# Designing a minibinder against Clostridium LexA

The target is the LexA repressor from Clostridium, possibly a single domain of it.

Target sequence: MLTEKQKEIFDIIKNYIENKKIPPTVREICKLSGISSTSAIRGYINKLEKEVYILKEKGCCRSIRIQKIS

Starting design, a 75-residue minibinder: PSEAELRRRELIREARDDMQLLALMAIIIRETGLDSEEIKASIISQAESIVNAAASYGADLGPNEDYVISLLLNQ

The structures and effects described here come from computation and remain unverified by experiment.

The binder's first helix lays Leu21, Leu24, Met25 and Ile28 across a largely hydrophobic target surface that includes Ile13, Ile17, Val26 and Ile45. Its Asp17 forms a salt bridge with target Arg42, and its second helix rests against the target's Lys21–Pro23 loop. Each variant is built on, and compared with, the running best, initially this design.

## M25Q + L34S

Problem: Binder Met25 packs against target Ile17, Pro23 and Pro24, and loop residue Leu34 against target Glu18. Does M25Q + L34S weaken predicted binding?

Solution: Yes, it does. The model finds no reliable placement for the binder. Both substitutions replace hydrophobic side chains with polar ones, and their effects cannot be separated.

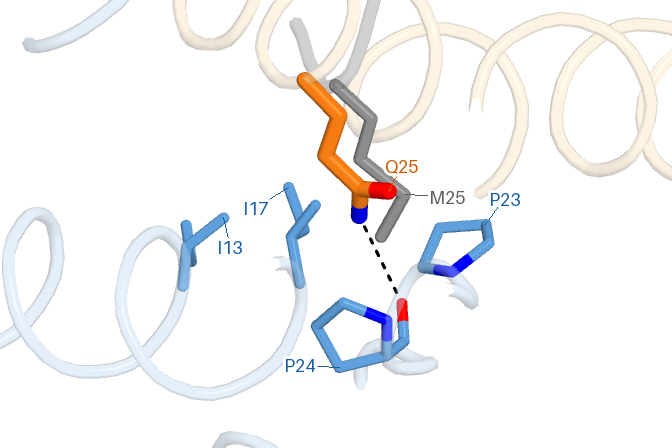
M25Q beside target Ile13, Ile17, Pro23 and Pro24, with the old side chain gray, the new one orange and target residues blue. Here and below, any dashes link polar atoms that lie close in one sampled model; the discussion ignores those that don't recur across predictions.

## L24I

Problem: Leu24, in the binder's first helix, contacts target Ile45, Leu48 and Glu49. Does L24I hurt modelled binding?

Solution: No, it is essentially unchanged. Isoleucine misses Leu48 but keeps the other two, probably enough hydrophobic packing to serve. The starting design stays.

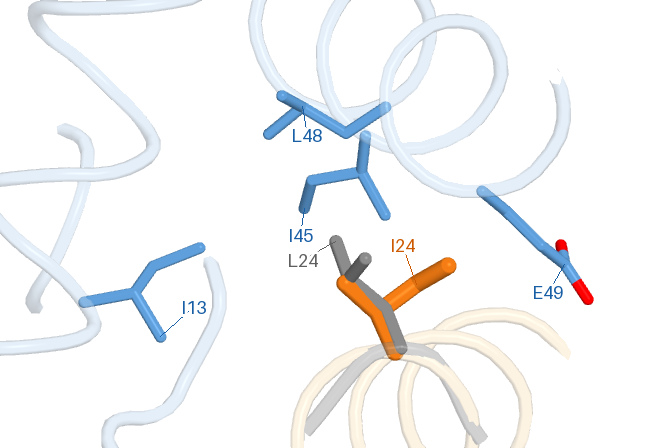
L24I with target Ile13, Ile45, Leu48 and Glu49.

## E31M

Problem: Glu31, late in the binder's first helix, only grazes target Val52. Would you expect E31M to loosen the hold?

Solution: No, it is predicted to tighten it. Methionine packs against target Val52, Lys56 and Ile64, while binder Ile27 and Leu71 gain target Tyr53. A flexible, nonpolar chain likely suits this patch better than a carboxylate. This becomes the running best.

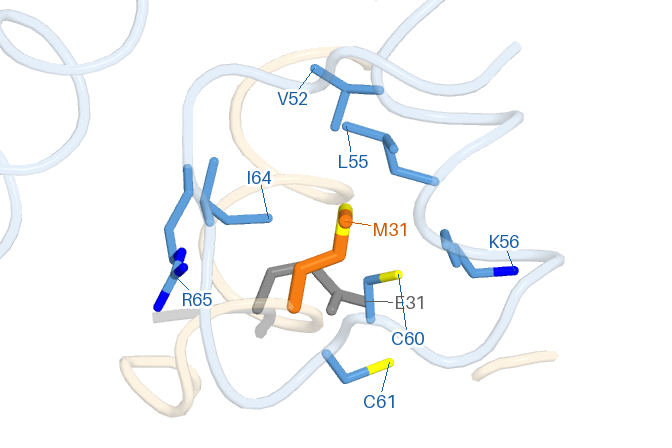
E31M with target Val52, Lys56, Ile64 and their neighbors.

## M31K + Q46D

Problem: Binder Met31 holds that patch, and second-helix Gln46 rests on target Pro23. Would M31K + Q46D tighten or loosen the modelled grip?

Solution: Loosen it greatly. Lys31 merely brushes target Val52, Leu55 and Glu57, and Asp46 hardly reaches Pro23. Charge at the patch and a shorter chain at the loop could both contribute. The pair is dropped.

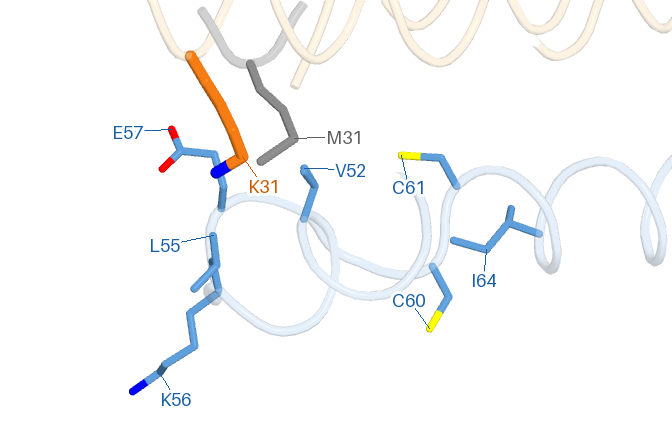
M31K with target Val52, Leu55, Glu57, Ile64 and their neighbors.

## R13Q

Problem: Arg13, in the binder's first helix, has no stable target contact in the running best. True or false: R13Q would cost some predicted binding.

Solution: False; it is retained. Glutamine makes no lasting contact either, so little seems at stake in this pose. Arg13 stays.

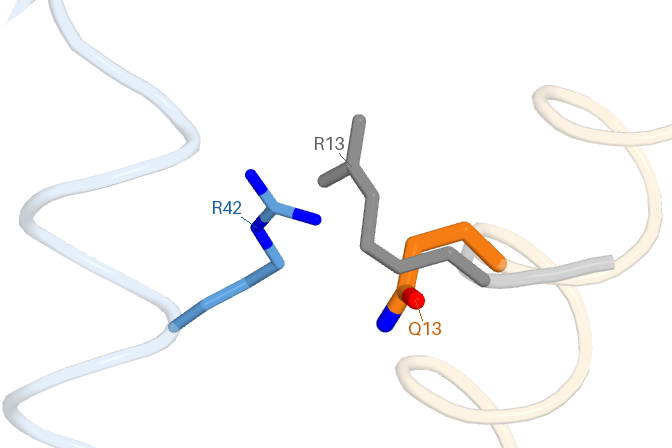
R13Q near target Arg42.

## I39D

Problem: Ile39, in the binder's second helix, packs against target Ile17 and Lys21. Does I39D weaken predicted binding?

Solution: No, it looks unaffected. Aspartate only skims Lys21, and the binder shifts. Its Leu24 loses target Ile45 and Glu49, while its Glu14 gains a salt bridge with target Arg27, perhaps compensating. I39D is not kept.

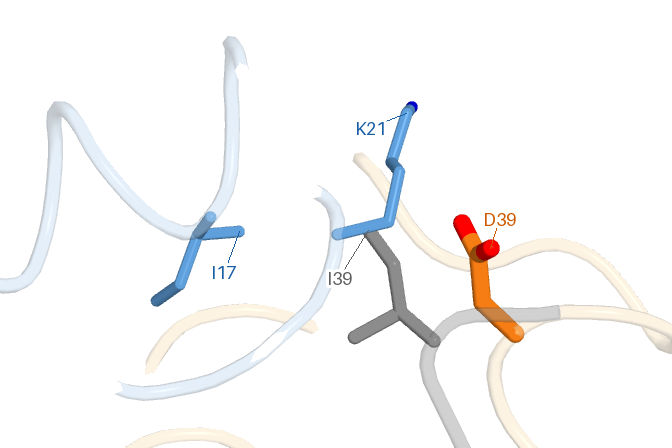
I39D with target Ile17 and Lys21.

## L24A + Y67M

Problem: Binder Leu24 now nestles among target Ile13, Ile45, Leu48, Glu49 and Val52, while third-helix Tyr67 grazes target Glu49 and Tyr53. Does L24A + Y67M hurt modelled binding?

Solution: Yes, it hurts. Ala24 scarcely reaches Ile45 and Glu49, and Met67 has no consistent partner. Lost bulk at position 24 is a plausible cause, though not isolated. Neither is kept.

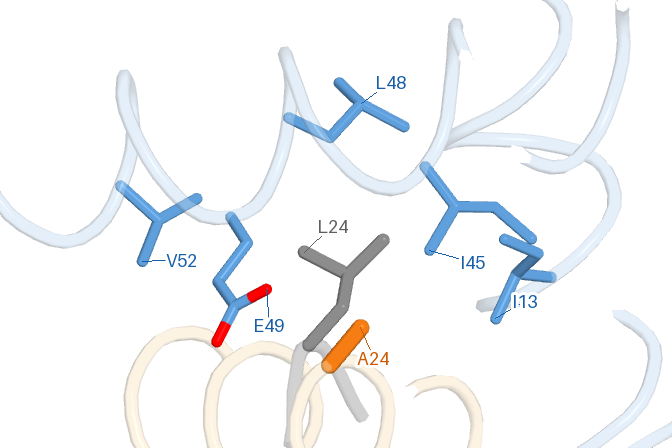
L24A with target Ile13, Ile45, Leu48, Glu49 and Val52.

## I29L + M31R

Problem: In the binder's first helix, Ile29 touches target Ile17, and Met31 covers target Val52, Lys56 and Ile64. Would you expect I29L + M31R to loosen the hold?

Solution: Yes, the prediction is looser. Leu29 keeps Ile17, while Arg31 contacts target Val52 and Leu55 but misses Ile64. As with lysine, charge may suit this patch poorly, although I29L could share the blame. Both are discarded.

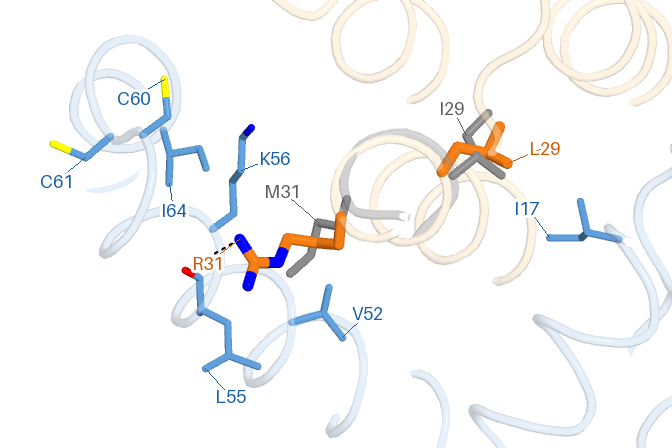
M31R and I29L with target Ile17, Val52, Leu55, Ile64 and their neighbors.

## S42M

Problem: Ser42, in the binder's second helix, lightly touches target Lys21, Ile22 and Pro23. Would S42M tighten or loosen the modelled grip?

Solution: Neither, likely. Methionine packs against Ile22 and Pro23, yet the added contact brings no evident gain. Ser42 stays.

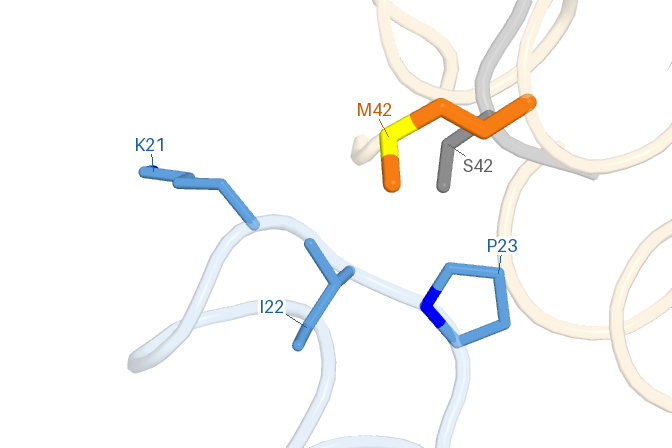
S42M with target Lys21, Ile22 and Pro23.

## I39L

Problem: Binder Ile39 lies against target Ile17 and Lys21. True or false: I39L would cost some predicted binding.

Solution: True, some is lost. Leucine keeps both partners, but binder Leu21 loses target Ile29 and binder Met25 loses target Ile13. The contacts do not clearly explain why leucine fares worse than aspartate. Ile39 stays.

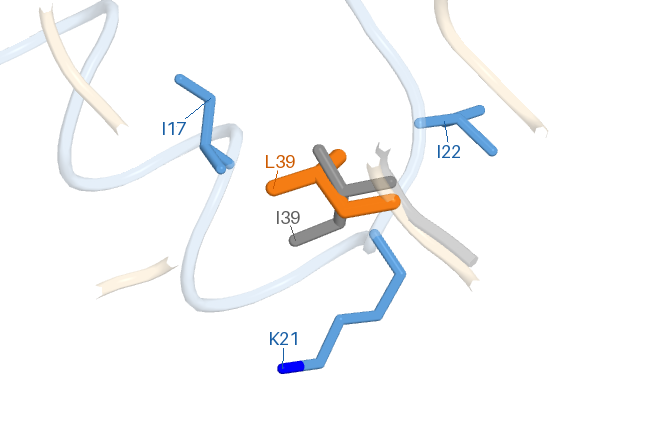
I39L with target Ile17, Lys21 and Ile22.

## E38V

Problem: Glu38, in the binder's second helix, makes glancing contact with target Lys21. Does E38V weaken predicted binding?

Solution: No, it looks unaffected. Valine touches Lys21 just as lightly, suggesting the charge matters little. Glu38 stays.

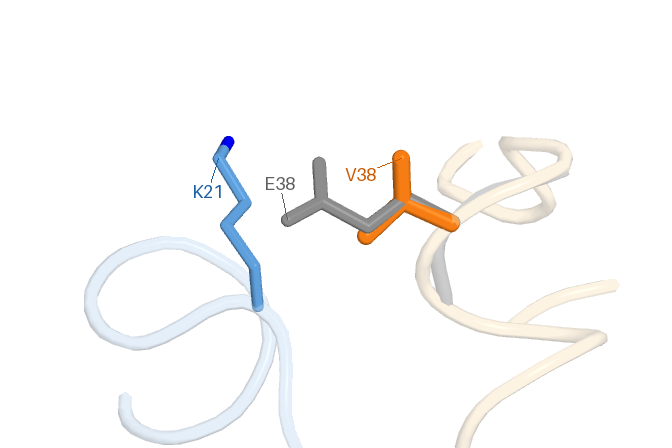
E38V beside target Lys21.

## Q46R

Problem: Binder Gln46 rests on target Pro23. Does Q46R hurt modelled binding?

Solution: No, it helps greatly. Arginine keeps that packing and hydrogen bonds to Pro23's backbone, probably because its long chain can reach the carbonyl. Binder Glu14 also pairs with target Arg27, and binder Asp18 hydrogen bonds to target Val26's backbone, though a few packing contacts elsewhere disappear. This becomes the running best.

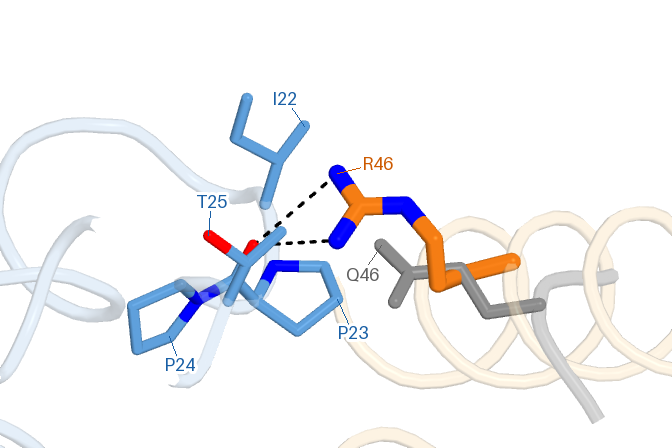
Q46R with target Ile22, Pro23, Pro24 and Thr25.

## I27R + I29N

Problem: In the binder's first helix, Ile27 contacts target Val52 and Tyr53, and Ile29 contacts target Ile17. Would you expect I27R + I29N to loosen the hold?

Solution: Yes, it loosens in the model. Arg27 keeps both partners and adds a salt bridge to target Glu49, but Asn29 leaves Ile17 and binder Ile43 loses target Pro23. The lost hydrophobic packing may outweigh the new bridge. Neither is kept.

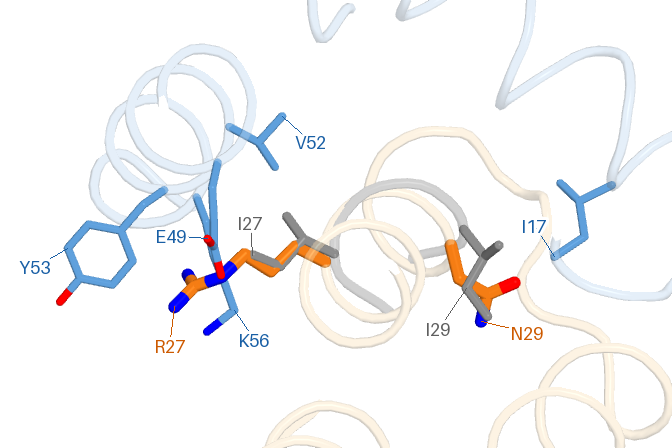
I27R and I29N with target Ile17, Glu49, Val52, Tyr53 and Lys56.

## R13Q + M25S

Problem: Binder Arg13 now presses against the like-charged target Arg42, and binder Met25 contacts target Ile13, Ile17, Pro23 and Pro24. Would R13Q + M25S tighten or loosen the modelled grip?

Solution: Tighten it. Gln13 packs on Arg42 without the repulsion. Ser25 only brushes methionine's partners, while binder Leu24 gains target Ile13 and binder Ile28 regains target Lys14. Charge relief or closer seating may be responsible. R13Q alone was neutral, but in a pose without that repulsion, so neither substitution can take sole credit. This becomes the running best.

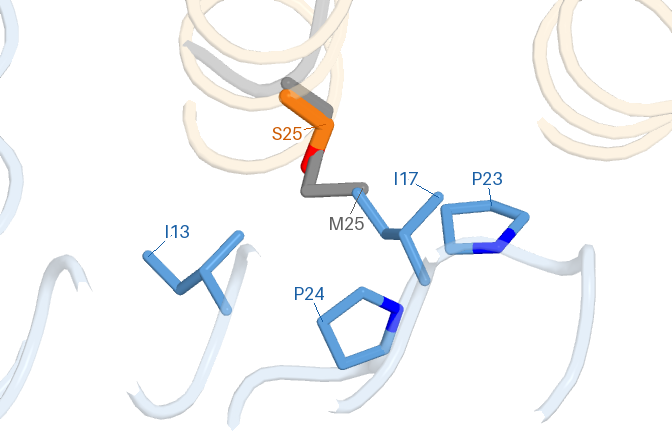
M25S with target Ile13, Ile17, Pro23 and Pro24.

## L21I

Problem: Leu21, in the binder's first helix, contacts target Ile13, Pro24, Thr25, Val26 and Ile45. True or false: L21I would cost some predicted binding.

Solution: False; it is retained. Isoleucine settles against target Val26, Ile29 and Ile45, apparently an equivalent hydrophobic fit. Leu21 stays.

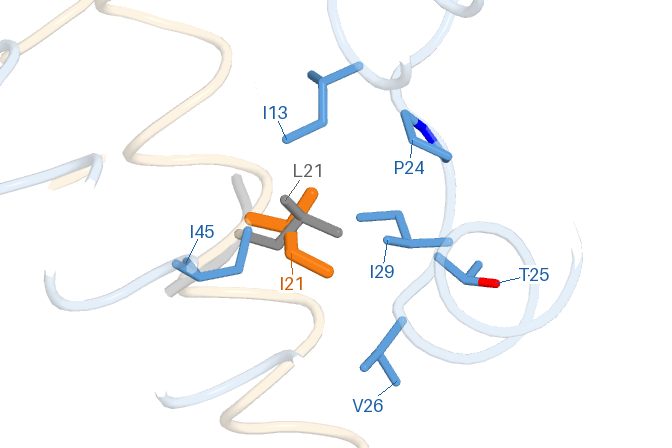
L21I with target Ile13, Pro24, Thr25, Val26, Ile29 and Ile45.

## D17Y + L34R

Problem: Binder Asp17 forms a salt bridge with target Arg42, and loop residue Leu34 packs against target Glu18. Does D17Y + L34R weaken predicted binding?

Solution: Yes, it does. Tyr17 touches Arg42 but cannot pair with its charge, Arg34 finds no stable partner, and the bridge from binder Glu14 to target Arg27 disappears. Either substitution could be responsible, and both are dropped.

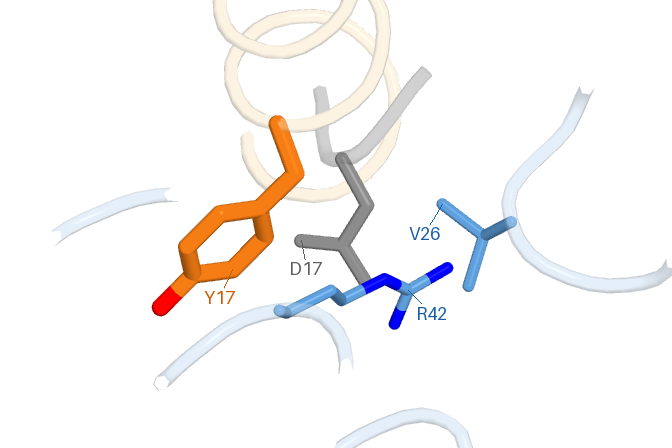
D17Y with target Val26 and Arg42.

## What this target wants

The best design carries R13Q + M25S + E31M + Q46R. It has a confidently modelled interface and is predicted to bind far better than the start.

Final sequence: PSEAELRRRELIQEARDDMQLLALSAIIIRMTGLDSEEIKASIISRAESIVNAAASYGADLGPNEDYVISLLLNQ

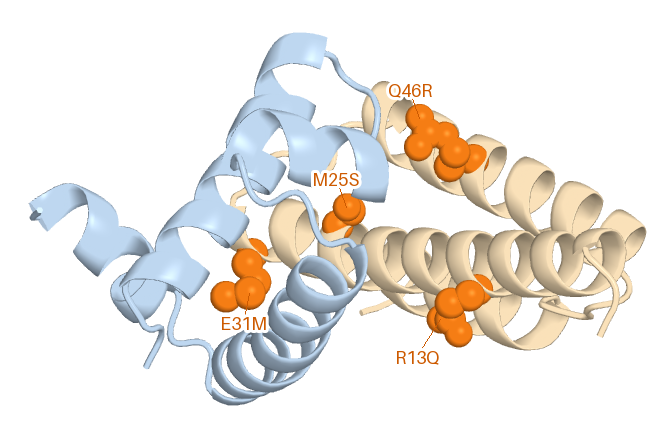
The final complex, with the target pale blue, the binder pale orange and side chains that differ from the start as orange spheres.

The predictions favor a hydrophobic first-helix face, with leucine or isoleucine at binder positions 21 and 24, supported by Ile27, Ile28 and Ile29. The clearest single gains are methionine at 31, covering target Val52 and Ile64, and arginine at 46, reaching target Pro23's backbone. Binder Glu14 and Asp17 complement target Arg27 and Arg42, while binder Asp18 and Gln20 supply hydrogen bonds. Neutral Gln13 and small Ser25 are favored as a pair, and binder positions 38 and 42 tolerate the changes tried.

The predictions disfavor leucine at binder position 39. With less certainty, because these substitutions came in pairs, they also argue against charge at 31, alanine at 24, aspartate at 46, and replacing Asp17, Ile29 or Leu34.